Side-chain swaps in a nanobody designed against RuvA

The target was bacterial RuvA, a subunit of the Holliday junction branch migration complex: MIAFLEGTVQNKPEKALIINVGGMGYLVQVPEIVWTETEIGEAISLYIHTHVREDDLSLFGFPTLSDLTFFKQLISVSGIGPKTGLEFFNTNTSIIKGAILSSDIAILSRTPGIGKKTAERMILELRSKIDPNEVEQRTHGHITENIDEDAMDALMSLGYSRGQVYRVLAKAGEAFENTEDCIKYFLQNV

The starting binder was a 126-residue nanobody (VHH): QVQLVESGGGLVQPGGSLRLSCAASGSISNIKRSGWYRQAPGKQRELVAHIYVNGRADYADSVKGRFTISRDNAKNTVYLQMNSLKPEDTAVYYCNEERRIFEYLSYYPPSIETSWGQGTQVTVSS

A model of the two together, with the target as the first chain:
Amino acid sequence: MIAFLEGTVQNKPEKALIINVGGMGYLVQVPEIVWTETEIGEAISLYIHTHVREDDLSLFGFPTLSDLTFFKQLISVSGIGPKTGLEFFNTNTSIIKGAILSSDIAILSRTPGIGKKTAERMILELRSKIDPNEVEQRTHGHITENIDEDAMDALMSLGYSRGQVYRVLAKAGEAFENTEDCIKYFLQNV
Amino acid sequence: QVQLVESGGGLVQPGGSLRLSCAASGSISNIKRSGWYRQAPGKQRELVAHIYVNGRADYADSVKGRFTISRDNAKNTVYLQMNSLKPEDTAVYYCNEERRIFEYLSYYPPSIETSWGQGTQVTVSS
């Protein structure tokens, strides 16, 4: 089985990356955010779930072992296959984990392919496996959701990445009154 | 934290050549791209060239045809060959490395962390 790949992005077919590892190309299905944010030619490391059926071998890749662990937990639930499991990564997975801990069927059912019965199974089977600290320790996520997009666009035009801007601005602990103050704070703290 | 060490700067006559090196600590895992920037006195830092791990490179218009960026992945080292140097190329040259951070997909959008070297002076004068 394949558990980890490190290589360069050769190509980006729909919903997948072809990862060149020493001249061998691996077709790896990835979350949409990974696909969107990855460029041809860059280095990438992914933790892999090898999914084998009688007539199919598919690879599913995640940037962290924690993401792969959660993916394996999701697909262990009856009614959740690997493609459906990937759909949960199109949303901030802390929201999904929080919904499992709080028994919020409505949030879980927003994921395509997930009905009430499957959501109930997720809650029953996964609640004890979710670490509450993975949900509750993230005040940063709340702050980054309120970032001034005009400031973000301006800072990205200067060559900073969206994530770098989030990390620096999250240190402020409160919202800025205007775009100028936001940009000034970032430039002083980068 | 990735550490970057530039070398190869110095004083050179117009029309001369220099080769800059940027040795980076750590593996090439999750490197988006590496680059050289320069900053002349009283001016903003500007891009000179980028290179990806697979060797794809992009250049600023002002250096196309004169400068060549390359990399040695086994050594995690990036080079800038500078030919036909002009007085206006005088600057402190900085290397950088951009890495994708997917850690905390639960809490952050994916991001790029940028590391910078200390800089190496290039002076082109007669």

Residues are numbered sequentially along each chain, without an antibody numbering scheme. The binder's CDR1 and CDR2 loops lay against target strands carrying E6, T8 and G41 to S45, beside an acidic patch formed by E37, E39 and E42. The long CDR3 covered a hydrophobic patch of target I33, V34 and P63 and reached toward T93 and R167.

All structures and effects described here were predicted by computation, and none was measured. Each variant was built on the best design so far, the baseline, and compared with it.

1. The swap N54L was made in CDR2, and the predicted outcome was a steep decline in binding. Binder N54 had rested against target G41 and formed a hydrogen bond with it, backbone to backbone. The variant could not be placed on the target with confidence. Leucine has the same backbone groups, so the small, polar asparagine may have mattered for the shape of the loop.

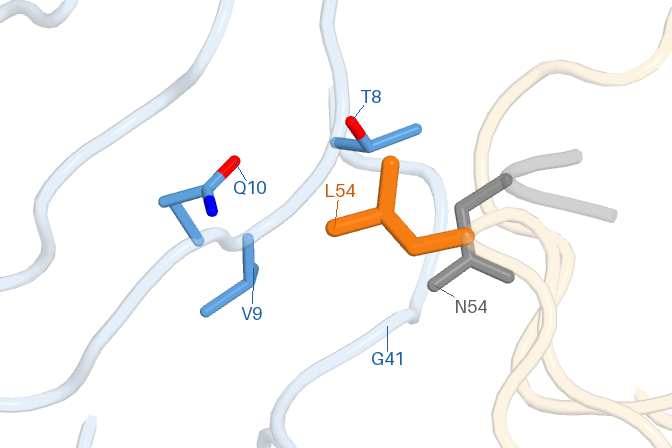
N54L near target T8, Q10 and G41, with the old side chain gray, the new one orange and target residues blue. These views use one predicted model apiece and draw its polar contacts as dashes; some don't hold up in repeat predictions, and the text doesn't count them.

2. N54D weakened predicted binding. Again no reliable pose emerged to compare with the original G41 contact. Aspartate is almost the same size as asparagine, so its negative charge, near an acidic part of the target, was a plausible cause.

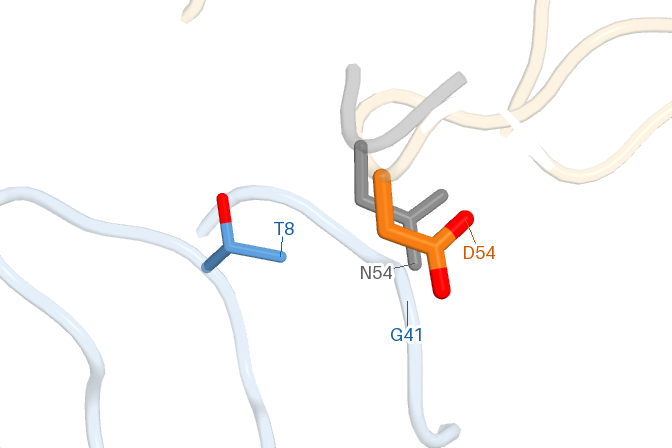
N54D beside target T8 and G41.

3. The V53K+E103L variant was predicted to lose much of its affinity. Binder V53 had packed against target T8 and A43 and bonded to the G41 backbone, while E103 in CDR3 only grazed target T64. Lysine could be a poor substitute for a compact valine on a strand surface, but with paired swaps and no trustworthy pose, the cause stayed open.

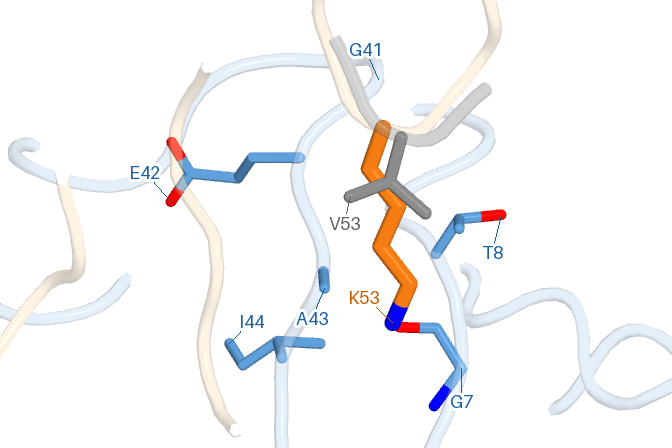
V53K, laid onto the earlier pose, near target T8, G41 and A43.

4. As far as predicted binding went, I101Q was neutral. Binder I101 in CDR3 had leaned on target R167, whereas glutamine found no lasting partner. Binder E103 gained a salt bridge to R167, and S106 lost its hydrogen bond to target T93. The isoleucine contact seemed replaceable, but the baseline was kept.

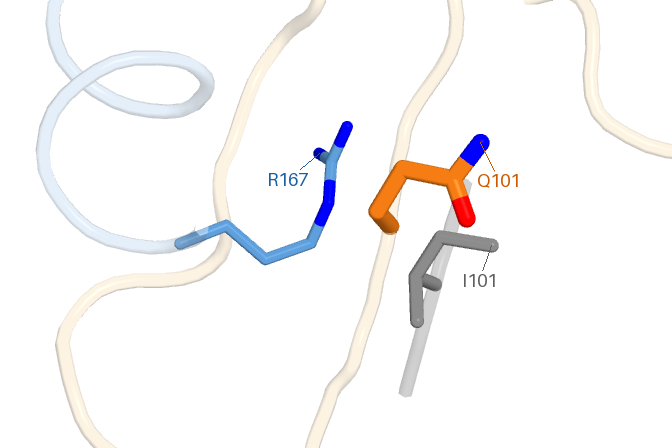
I101Q beside target R167.

5. With Y104D, the computed affinity rose. The CDR3 tyrosine had made no consistent contact, and aspartate only brushed target T64, S66, D67 and T93. Elsewhere, binder K32 gained packing against target E39. Such light contacts hardly explained the gain; a smaller, polar residue may simply have suited the loop. This variant became the baseline.

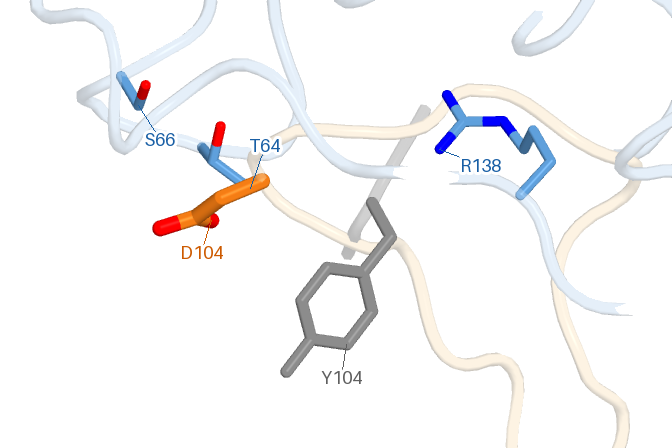
Y104D near target T64, S66 and R138.

6. Introducing N54D into the new baseline decreased its predicted affinity. This time there was a pose to inspect: D54 still sat against target G41, but the backbone hydrogen bond was gone, as was the bond from binder Y52 to target E39. Together with the earlier swaps here, this suggested that neutral asparagine helped hold CDR2 against the strand.

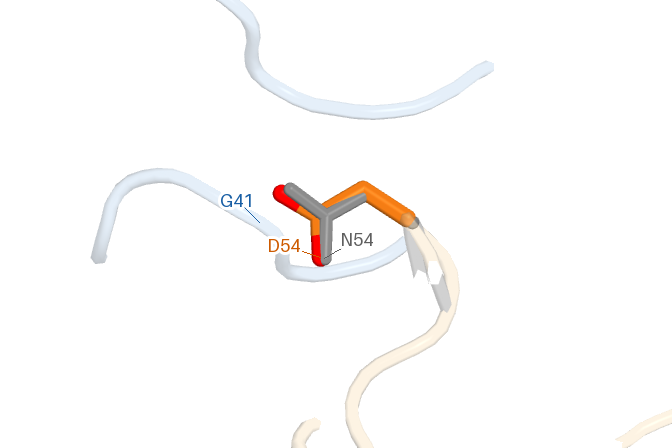
N54D beside target G41, with the old binder laid onto the new pose.

7. The swaps S106Y+Y108L were made in CDR3, and predicted binding was essentially unchanged. Binder S106, only loosely in contact in this baseline, became a tyrosine that packed against target N92, S94 and R138 and hydrogen-bonded to N92 and R138. Meanwhile, leucine gave up the contact of Y108 with target T144. Gain and loss may have cancelled, and neither swap was kept.

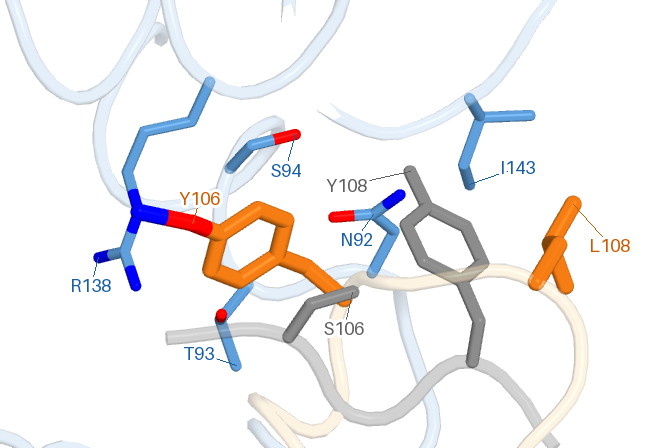
S106Y+Y108L near target N92, S94, R138 and I143, with the old binder laid onto the new pose.

8. I31Y+R100K weakened binding in the model. In CDR1, tyrosine lost the backbone hydrogen bond of I31 to target A43. In CDR3, binder R100 had formed salt bridges with target E37 and E42; lysine kept the E42 bridge and a bond to the E37 backbone, but lost the E37 bridge. Binder K32 and Y52 also let go of target E39. Arginine's broad charged tip may span neighbouring acids better, though either swap could have been responsible.

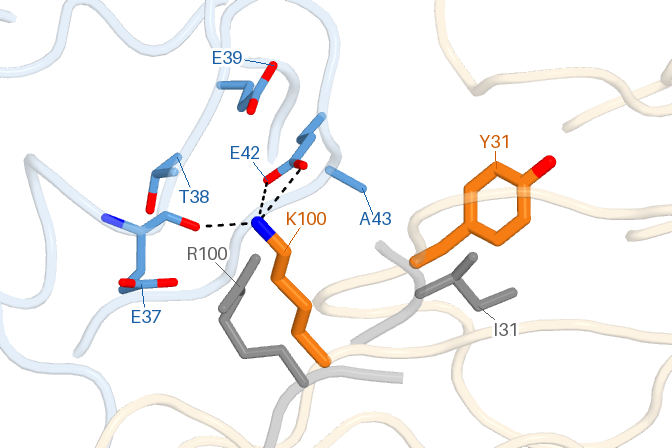
I31Y+R100K near target E37, E39, E42 and A43.

9. The S29Y variant was predicted to lose affinity. The CDR1 serine had lightly touched target E6 and A43 to S45. Tyrosine packed against E6, and CDR3 gained contacts, but binder K32 stopped packing against target E39. The contacts gave no clear explanation, although a large ring might have displaced CDR1 from the strands.

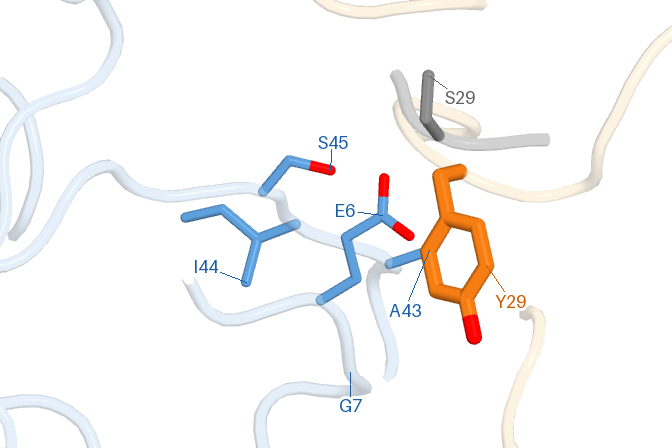
S29Y near target E6, A43 and S45.

10. For predicted binding, D104R was detrimental. Arginine lost the light contacts of aspartate around target T64 and S66 and found no stable replacement, and the packing of binder K32 on target E39 disappeared. Although target D67 was nearby, a positive charge brought no salt bridge. Since aspartate outperformed both tyrosine and arginine, this position appeared to prefer a short or acidic side chain.

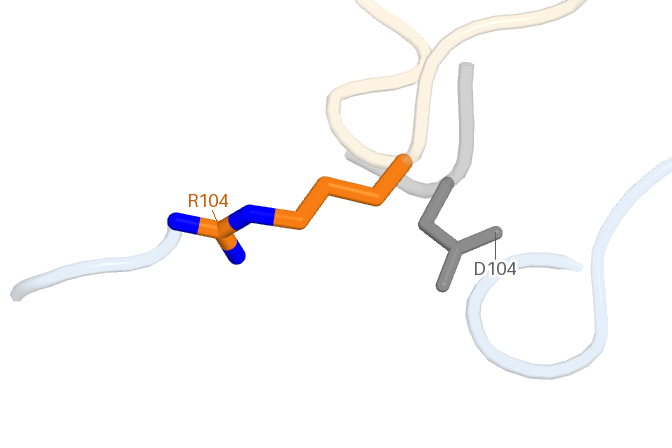
D104R, with the old binder laid onto the new pose and no target residue close enough to draw.

11. With F102W+L105D, the modelled affinity rose. Tryptophan covered target V34 and P63, as phenylalanine had, offering a larger ring to that hydrophobic patch. Binder L105 had only skimmed target N92 and T93, whereas aspartate hydrogen-bonded to the side chain and backbone of T93, despite lying near the like charge of target D67. The pose shifted: binder R100 traded its salt bridge with E37 for one with E39, and binder S106 reached target P31 and D67. The gain could not be assigned to either swap, and both entered the baseline.

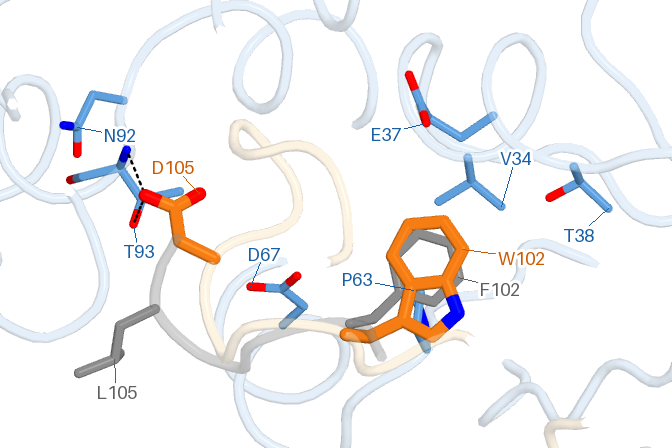
F102W+L105D near target V34, P63, D67 and T93, with the old binder laid onto the new pose.

12. Introducing R100Q decreased the binder's predicted affinity. Glutamine kept the hydrogen bond to the target E37 backbone but, being uncharged, lost the salt bridges to E39 and E42. Binder K32 picked up a bridge to E42, apparently without making up the difference. This single swap supported a role for positive charge at position 100.

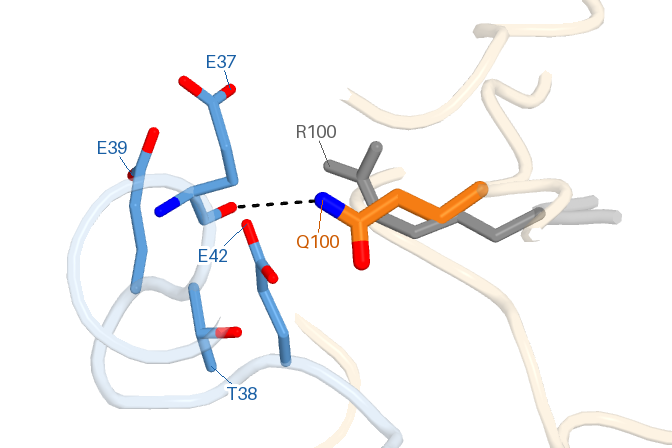
R100Q near target E37, E39 and E42.

13. The swap E103H was made, and the predicted outcome was no real change. Binder E103 had packed against target H142, while histidine only brushed target T64 and D67. The H142 contact thus seemed to contribute little, and the baseline kept its glutamate.

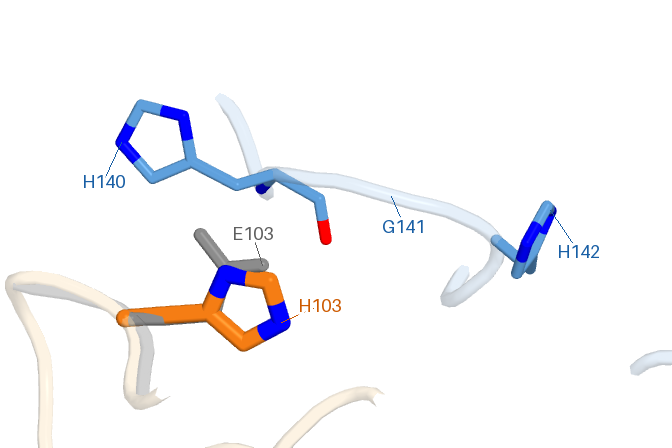
E103H near target H140, G141 and H142.

14. R56W+Y107I weakened predicted binding. Binder R56 in CDR2 had scarcely reached target I40, and tryptophan made no persistent contact. Binder Y107 had spread across target N90, T91, N92 and R162, whereas isoleucine met Y166 instead. Binder K32 also lost its salt bridge to target E39. A polar aromatic probably suited that polar surface better, but the swaps were not tested apart.

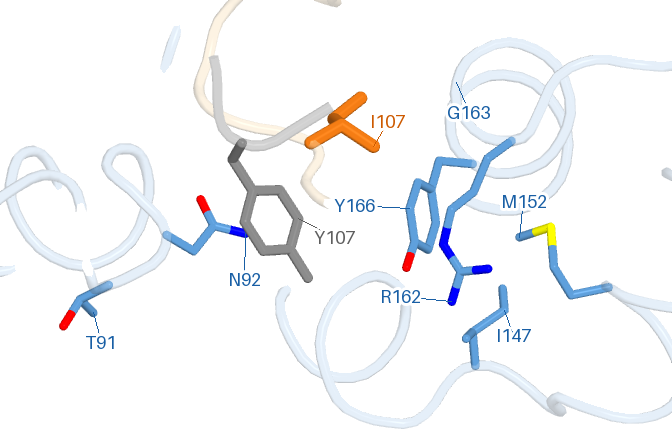
Y107I near target T91, N92, R162 and Y166.

15. The W102I variant was predicted to lose a great deal of affinity. Where tryptophan had covered target V34 and P63, isoleucine just reached P63. The pose shifted, and binder R100 lost its salt bridge to target E39. Hydrophobicity alone seemed insufficient: the patch appeared to need the breadth of an aromatic ring, which both phenylalanine and tryptophan supplied.

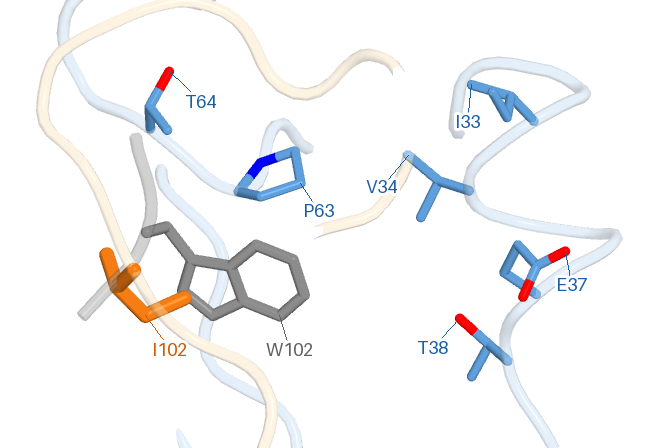
W102I near target I33, V34 and P63.

16. As for predicted binding, I31W+Y107Q was strongly detrimental. Binder W31 kept the backbone bond to target A43, but nearby binder S29 lost its hold on target E6 and S45. Q107 retained target T91 and N92 but no longer reached N90 or R162. Crowding in CDR1, loss of the tyrosine ring, or both could have accounted for the drop.

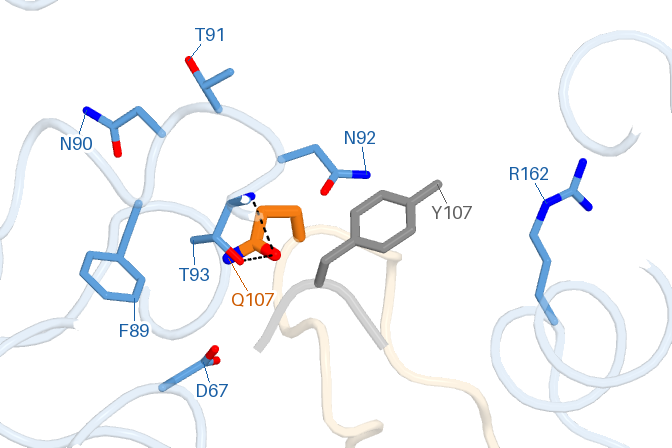
Y107Q near target N90, T91, N92 and R162.

17. With R100D+S106A, the computed affinity fell sharply, and no dependable pose was found. Aspartate put a negative charge where binder R100 had paired with target E39 and E42. Alanine removed the hydroxyl of binder S106, a residue that had hydrogen-bonded to target D67. Repulsion at position 100 would fit the earlier swaps there, though S106A may have contributed.

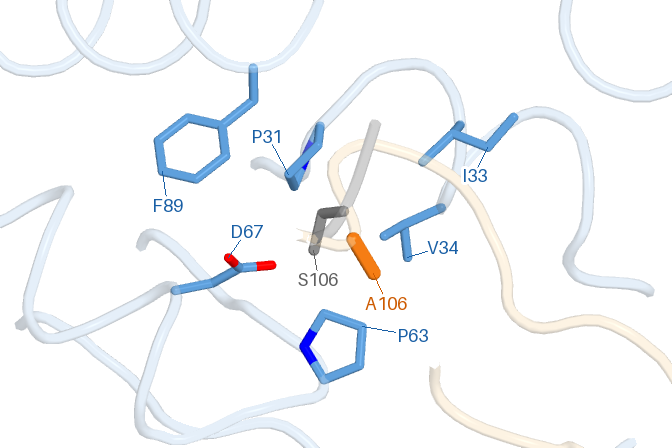
S106A, laid onto the earlier pose, near target P31, P63 and D67.

The best design came from variant 11 and carried F102W+Y104D+L105D. It was predicted to bind far better than the start, with moderate confidence in the modelled interface.

Its sequence was: QVQLVESGGGLVQPGGSLRLSCAASGSISNIKRSGWYRQAPGKQRELVAHIYVNGRADYADSVKGRFTISRDNAKNTVYLQMNSLKPEDTAVYYCNEERRIWEDDSYYPPSIETSWGQGTQVTVSS

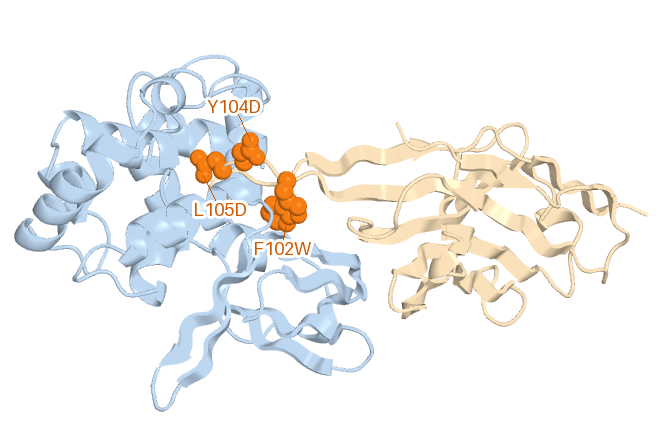
The final complex, with the target pale blue, the binder pale orange and the side chains that differ from the start as orange spheres.

The predictions favored a binder with a large aromatic at position 102, over target V34 and P63, and arginine at 100, facing target E39 and E42. They favored aspartate at 104 and, at least alongside W102, at 105, where it bonded to target T93. Along the target strands, they preferred serine at binder position 29 and asparagine at 54, with I31, V53 and N54 making backbone bonds and K32 and Y52 holding target E39. The case for keeping binder I31, V53 and Y107 rested only on paired swaps, while positions 101 and 103 each tolerated a polar substitute. The changes to avoid were isoleucine at 102, loss of positive charge at 100, arginine at 104, leucine or aspartate at 54, and tyrosine at 29, with aromatics at 31 also suspect.